The starting design is a 91-residue minibinder that sets its first helix and several strands against an ACT domain-containing protein from Bacteroidia. All structures and binding effects described here are computed, not measured.

Target: MAFEISVFLENKITHFEAITALLKKKGINIRTLTLNNMAHGWGVLSLLVDHPDEAYKILTDHGNSVAMKEVIALEMKDEAGGLDEILVKIARAGIHIESAYTRLIGENNMAVLLLEVPDVLEAIRRLEINHVKILDDKVVYGK

Starting design: MRIIDIDDLEPRPGRVEAFVPREHIKDLIHRYREYLRDQRGLRVDLDPSSDGDEIIVRFYDRDTNELLGTMTLELVDDEGNFHVVIEVYDN

Co-folded model of the target and the binder:
């Protein structure tokens, strides 16, 4: 099971830079960044990092509104039809996805589909029943 | 409508209602997170969501997933002032 860091903040580039500057100071590598906009210029900045516990600590210590979010990492092929194949399996498992994004794993034709879901344990159970491979967190963080 | 000075708003149990400028919202949320953490000895995480024009920030115990309180934010003018309702539940 992998974790991402979510930060509730104003949707302004200077506020994003403040977050990334703190992580840079700690030597924390950002693997993926996504932004979900909300009302009135607020949003959630979601960060997949190589050291989530350290990122959580430095960001909260600097007054940021931070949470640890569990994400499900699914193996997919980085080729035509690869995303469709994994999406068909997810649909058969009956999983509701709140957000999704992909990350390349630097080996030939391999990618990761990362899912945020309402009920992680139930989603894992349904995926395993449907023979969908769930990746270990070391693969997600880039180790 | 009175715009409060953020230094006059101290976190407390129960319900608080205030009008808060946009620039103070981040600090207000942080003050309530620290209040809950310090008063109850908990790790406190945030779960923001929105429904139309209303933003709801839930404060929960990271270890047990228990809901500790909520903060509702609603923009009320063109100057960036928010109507804020905070509820901190007894444990």
């Amino acid at each position: 099971m992998a974790f991402e860091i979510s930060v509730f903040l104003e949707n302004k580039i200077t506020h994003f830079e403040a977050i990334t500057a703190l992580l840079k100071k700690k030597g924390i590598n950002i693997r993926t960044l996504t932004l979900n906009n909300m009302a009135h210029g607020w949003g959630v900045l979601s960060l997949l990092v190589d050291h989530p516990d350290e990122a959580y600590k430095i960001l909260t210590d600097h007054g940021n509104s931070v949470a640890m979010k569990e994400v499900i990492a699914l193996e997919m092929k980085d080729e035509a039809g690869g995303l469709d194949e994994i999406l068909v399996k997810i649909a058969r498992a009956g999983i509701h996805i709140e957000s999704a994004y992909t990350r390349l794993i630097g080996e030939n034709n391999m990618a990761v589909l990362l899912l945020e879901v309402p009920d992680v344990l139930e989603a894992i159970r349904r995926l395993e029943i449907n023979h969908v491979k769930i990746l270990d967190d070391k693969v997600v963080y880039g180790k | 409508m009175r715009i409060i000075d953020i230094d006059d708003l101290e976190p407390r149990p129960g319900r608080v209602e205030a009008f808060v400028p946009r620039e103070h919202i981040k600090d207000l949320i942080h003050r309530y997170r620290e209040y809950l953490r310090d008063q109850r000895g908990l790790r406190v995480d945030l779960d923001p969501s929105s429904d139309g024009d209303e933003i709801i920030v839930r404060f929960y115990d990271r270890d047990t997933n228990e809901l500790l309180g909520t903060m509702t934010l609603e923009l009320v003018d063109d100057e960036g002032n928010f109507h804020v309702v905070i509820e901190v539940y007894d444990n």

The binder's first helix runs from the target's Glu10 and Trp42, past Phe8, to Thr60. Its second strand lies along target residues Ser65 to Lys69, and its third covers Phe8, Ala39 and Trp42. Each trial mutates the best design so far, called the parent.

The first trial is Arg62Phe, and the bottom line is poorer predicted binding. In a binder loop, Arg62 packs against the target's Met68, whereas the phenylalanine meets Phe3 instead. Elsewhere, binder Arg33 and Arg43 gain contacts with target Thr60 and Tyr56, while binder Val57 leaves Phe8. The new aromatic contact seems a poor exchange for the long, charged side chain.

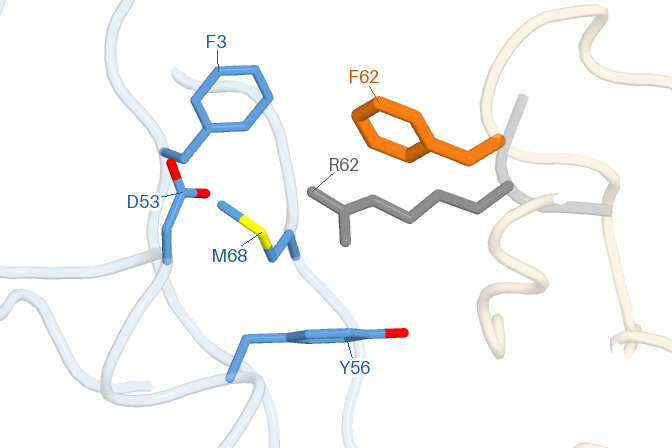
Arg62Phe near target Phe3, Asp53, Tyr56 and Met68, with the old side chain gray, the new one orange and the target's residues blue. Dashes in these pictures mark polar contacts in a single prediction; only those that persist from model to model count as bonds in the text.

Adding Ile25Phe to the binder should make binding much weaker. Ile25, on the first helix, rests against the target's Trp42, and with phenylalanine there the complex cannot be modelled with confidence. A rigid ring may be too bulky for a space that suits a branched aliphatic group.

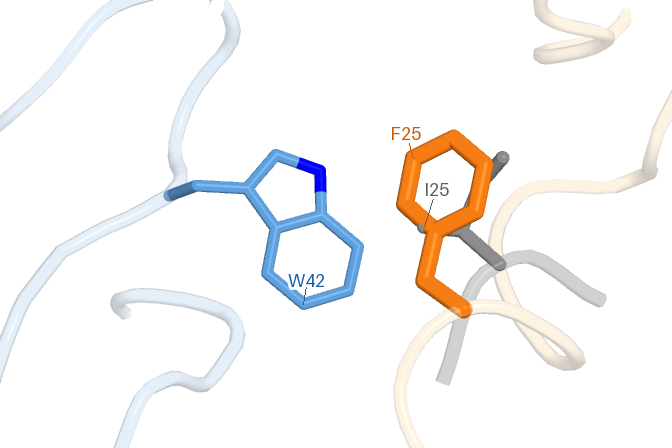
Ile25Phe beside target Trp42.

Under Arg22Asp, the predicted affinity moves downward. Arg22, on the same helix, forms a salt bridge with the target's Glu10 and a hydrogen bond to the backbone of His40. Aspartate loses both and puts a negative charge close to Glu10, so repulsion is a likely cause.

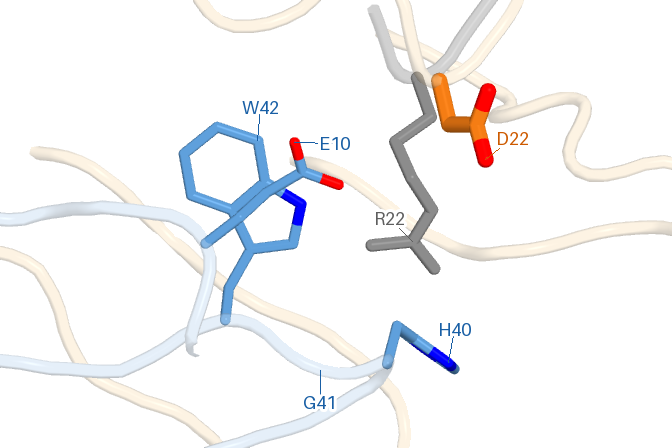
Arg22Asp with target Glu10, His40, Gly41 and Trp42.

With Arg22His and Asp45Asn together, the modelled complex is tighter than the parent's. His22 replaces the salt bridge to target Glu10 with a hydrogen bond and still packs against it. On the second strand, Asn45 gives up aspartate's contacts with target Tyr56 but keeps the packing on Ala67 and the hydrogen bond to Met68's backbone. Binder Arg33 gains a hydrogen bond to the backbone of Val66, and binder Arg62 now lies against Tyr56. Neither mutation can be credited alone, and both are carried forward.

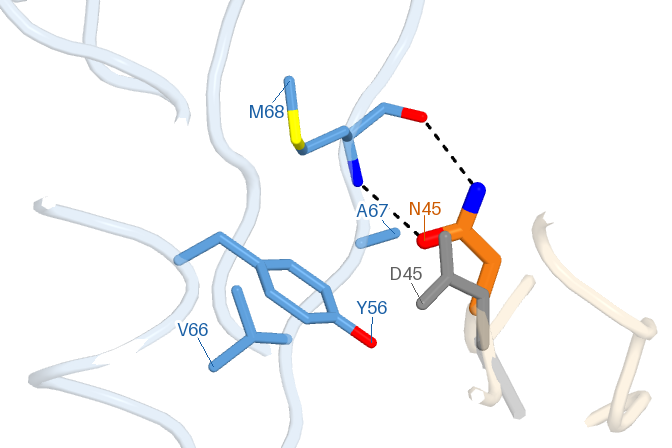
Asp45Asn with target Tyr56, Val66, Ala67 and Met68.

For Arg43Tyr with Arg62Ser, the bottom line is much poorer predicted binding. In the new parent, Arg62 forms a salt bridge with the target's Asp53 and packs against Tyr56 and Met68; serine holds no lasting contact. On the second strand, Tyr43 packs against target Tyr56, which arginine only grazed, but binder Arg33 loses its hydrogen bond to that residue. Either change could contribute to the loss.

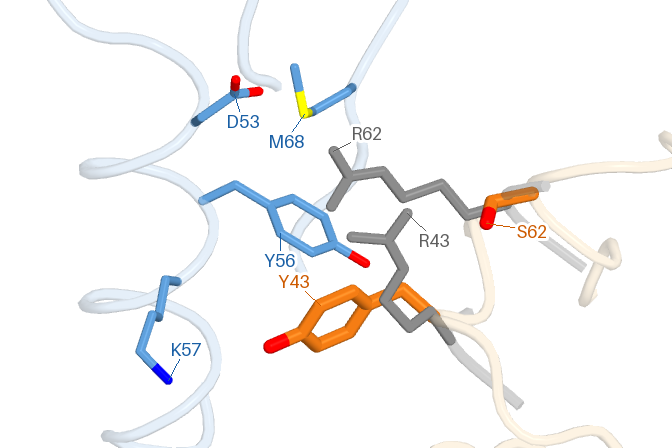
Arg62Ser and Arg43Tyr with target Asp53, Tyr56, Lys57 and Met68.

Introducing Arg62Thr on its own is expected to weaken binding. Like serine, threonine finds no consistent partner on the target. It probably lacks both the reach to cover Tyr56 and Met68 and the charge to pair with the target's Asp53.

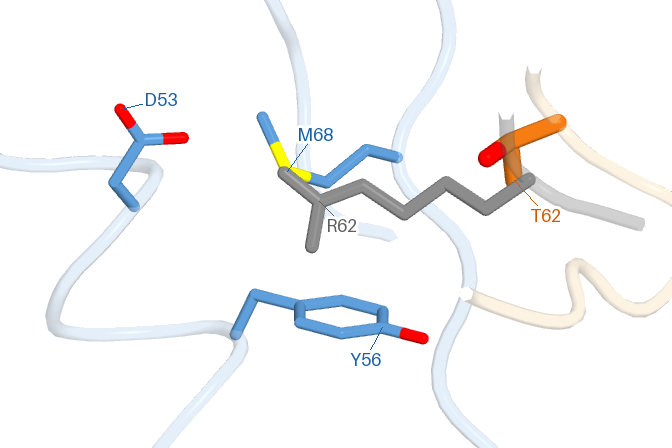
Arg62Thr with target Asp53, Tyr56 and Met68.

Under Arg43Tyr combined with Asp53Arg, the computed affinity falls sharply. In the parent, Arg43 brushes target Tyr56, and the binder's own Asp53, in a loop, packs against target His40 and hydrogen-bonds to it through the backbone. The variant has no reliable placement. Arg43Tyr has now appeared in two large losses, but never alone, so its share is unknown.

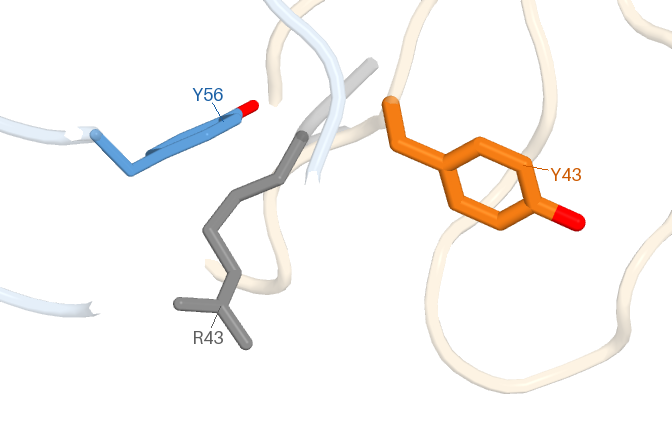
Arg43Tyr near target Tyr56, with the variant laid onto the parent's pose.

The complex formed with the binder bearing Ser50Glu is predicted to be tighter than with the parent. Serine, on the second strand, packs against the target's Met38. Glutamate keeps that contact and adds a hydrogen bond to the backbone of Ala39, although binder Asp53 stops packing against His40. The longer side chain plausibly brings an acceptor within reach of a backbone amide. Ser50Glu joins the parent.

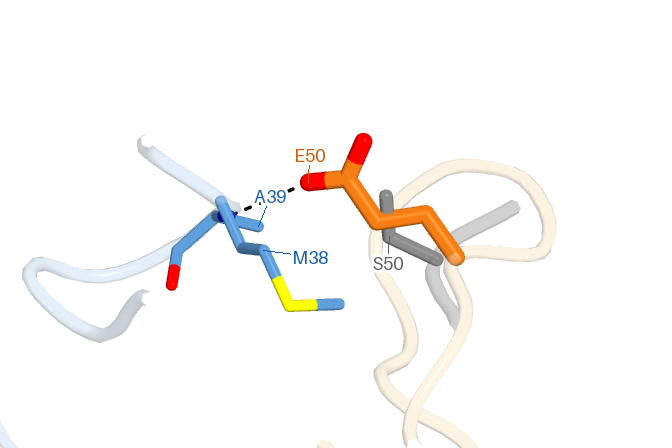
Ser50Glu with target Met38 and Ala39.

Arg62Ile paired with Leu75Phe comes down to far poorer predicted binding, with no dependable model of the complex. Isoleucine cannot reproduce arginine's salt bridge to target Asp53, and phenylalanine enlarges a fourth-strand residue that rests on target His40. The first fits the earlier losses at position 62, but the effect of the second cannot be separated.

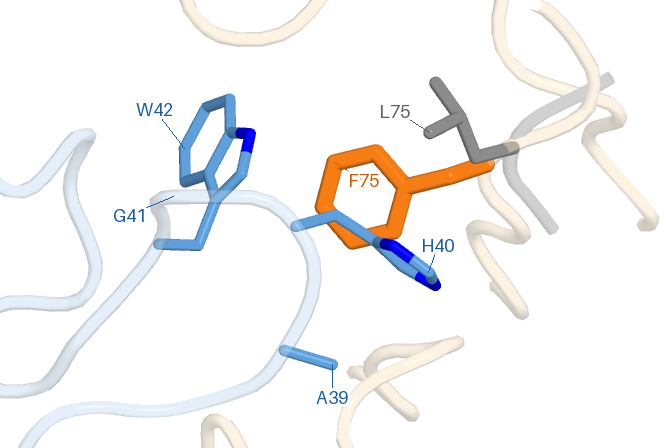
Leu75Phe near target Ala39, His40, Gly41 and Trp42, with the variant laid onto the parent's pose.

Adding His22Lys should leave binding about the same. Lysine loses histidine's hydrogen bond to target Glu10 but packs against Glu10 and Trp42 and bonds to the backbones of His40 and Gly41. Binder Leu73 and Phe82 gain contact with Trp42, while Lys26 leaves target Gly63 and Ile55 leaves Ala39. The gains and losses appear to cancel, and the parent keeps histidine.

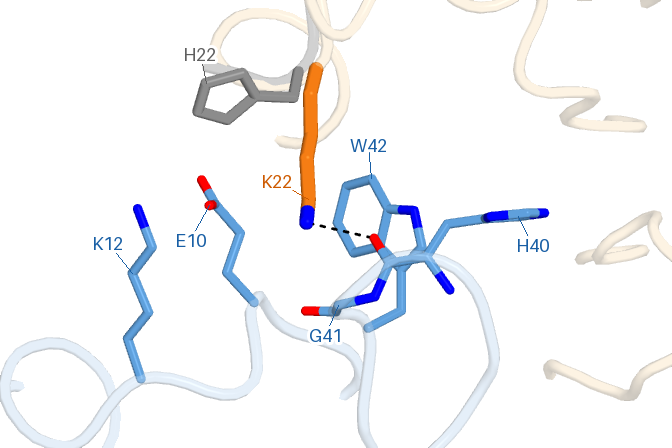
His22Lys with target Glu10, Lys12, His40, Gly41 and Trp42.

Under Arg33Gln and Leu46Phe together, the predicted affinity drops steeply. In the parent, helical Arg33 packs against target Thr60 and hydrogen-bonds to Tyr56 and the backbone of Val66. Leu46, on the second strand, packs against Ser65 and pairs backbone to backbone with Val66. Both mutations thus touch the same stretch of target, and no convincing arrangement of the complex emerges.

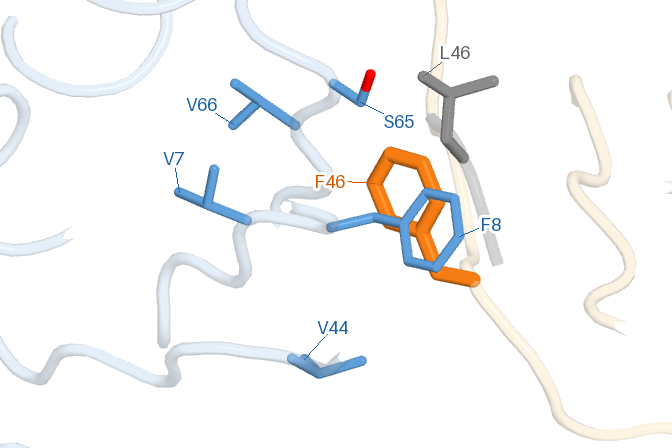
Leu46Phe near target Val7, Phe8, Val44, Ser65 and Val66, with the variant laid onto the parent's pose.

With Leu46Phe alone, the complex is predicted to be much looser than the parent's, and its geometry is again uncertain. Phenylalanine could in principle make the same backbone hydrogen bond to target Val66. The likelier difficulty is its ring, which may crowd Ser65 and hold the two strands apart.

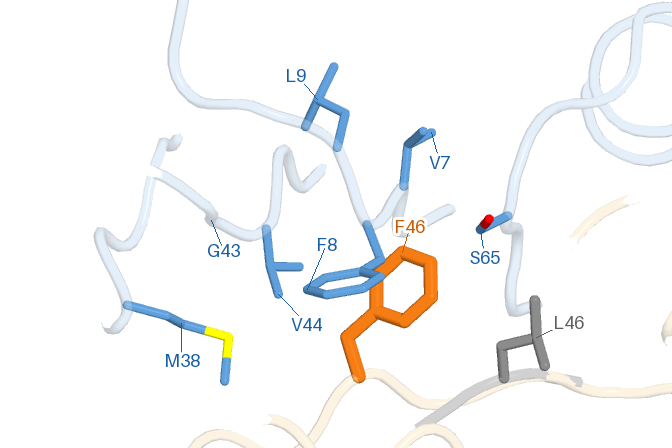
Leu46Phe near target Val7, Phe8, Leu9, Met38, Gly43, Val44 and Ser65, with the variant laid onto the parent's pose.

The bottom line on Arg33Gln alone is much poorer predicted binding, also without a trustworthy pose. Glutamine can donate hydrogen bonds, but it is shorter and uncharged, and probably cannot span target Tyr56 and the Val66 backbone as arginine does. Each half of the double mutation is therefore enough for a large predicted loss.

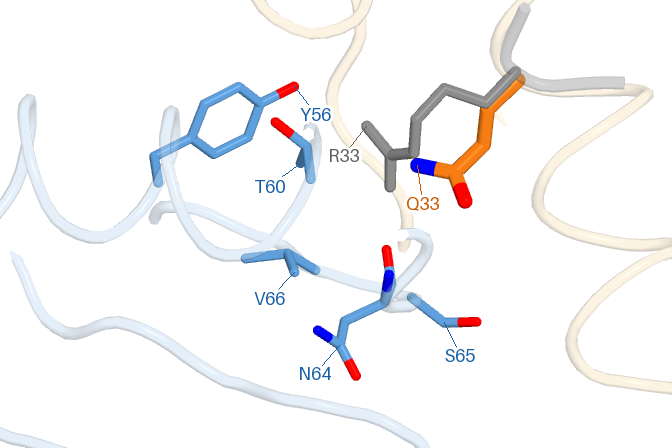
Arg33Gln near target Tyr56, Thr60, Asn64, Ser65 and Val66, with the variant laid onto the parent's pose.

Adding Pro48Ala should make binding weaker. On the second strand, alanine touches the target's Phe8 and Met38 just as proline does. Binder Asp47 gains packing against Lys69, while Lys26 loses target Gly63 and Ile55 loses Ala39. The contacts offer no clear explanation, though proline's ring may fill the site better or steady the backbone.

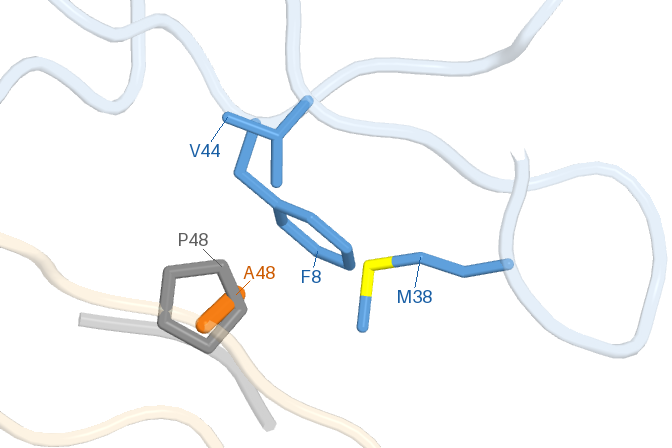
Pro48Ala with target Phe8, Met38 and Val44.

Under Val57Ile, the modelled affinity moves far downward. Both side chains pack against target Phe8 from the third strand, and the only contact lost is between binder Lys26 and target Gly63. That hardly accounts for so large a change; the extra carbon may overfill a closely packed spot.

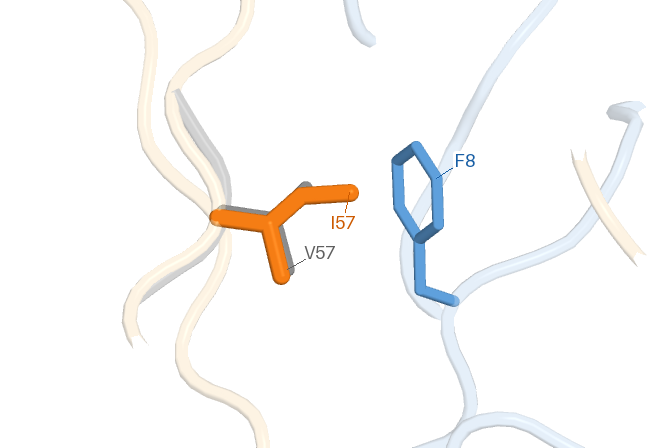
Val57Ile against target Phe8.

The complex with the binder bearing Ile29Val is expected to be much looser than with the parent. Ile29 reaches from the first helix to target Phe8, whereas valine loses that contact and only skims Ser65. Binder Lys26 comes away from Gly63 and Asn64, and Arg33 from Thr60, despite new contacts from Arg33 to the Asn64 backbone and from Pro48 to target Val44. Removing one carbon seems to unsettle the seating of the helix.

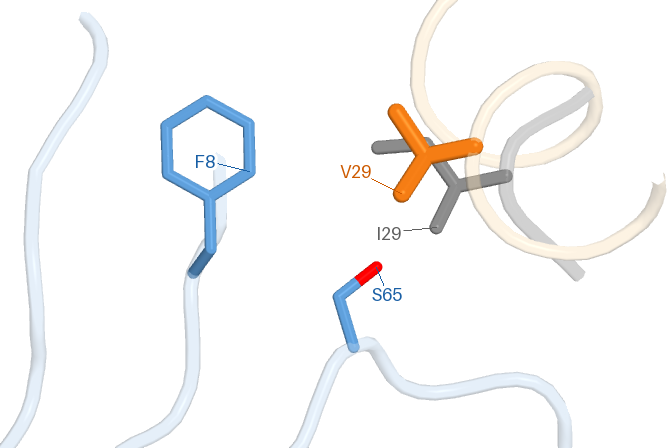
Ile29Val with target Phe8 and Ser65.

The best design overall carries Arg22His, Asp45Asn and Ser50Glu. It is predicted to bind much better than the starting design, and its interface is modelled with confidence.

Final design: MRIIDIDDLEPRPGRVEAFVPHEHIKDLIHRYREYLRDQRGLRVNLDPSEDGDEIIVRFYDRDTNELLGTMTLELVDDEGNFHVVIEVYDN

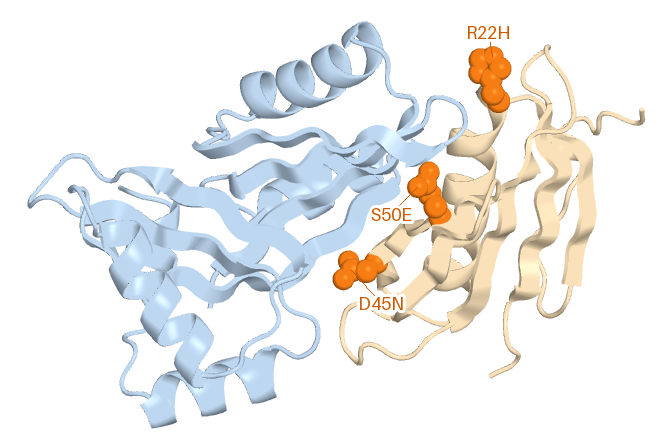
The final complex, with the target pale blue, the binder pale orange and the side chains that differ from the start shown as orange spheres.

For this target, the predictions favor a closely fitted hydrophobic center: binder Ile29, Pro48 and Val57 against Phe8, Ile25 against Trp42, and Leu46 where the second strand pairs with target Val66. Size appears to matter in both directions, since larger side chains at 25, 46 and 57 and smaller ones at 29 and 48 all lower the predicted affinity.

Around that center, they favor long polar side chains. Binder Arg33 links the target's Tyr56 to its Val66 backbone, Arg62 pairs with target Asp53 while covering Tyr56 and Met68, and Glu50 reaches the Ala39 backbone. Facing target Glu10, position 22 takes histidine or lysine about equally well, and Asn45, introduced alongside His22, keeps a hydrogen bond to the Met68 backbone. The models argue against an acid facing Glu10, against trading Arg33 or Arg62 for shorter, uncharged residues, and against assuming that a one-carbon change beside Phe8 is harmless.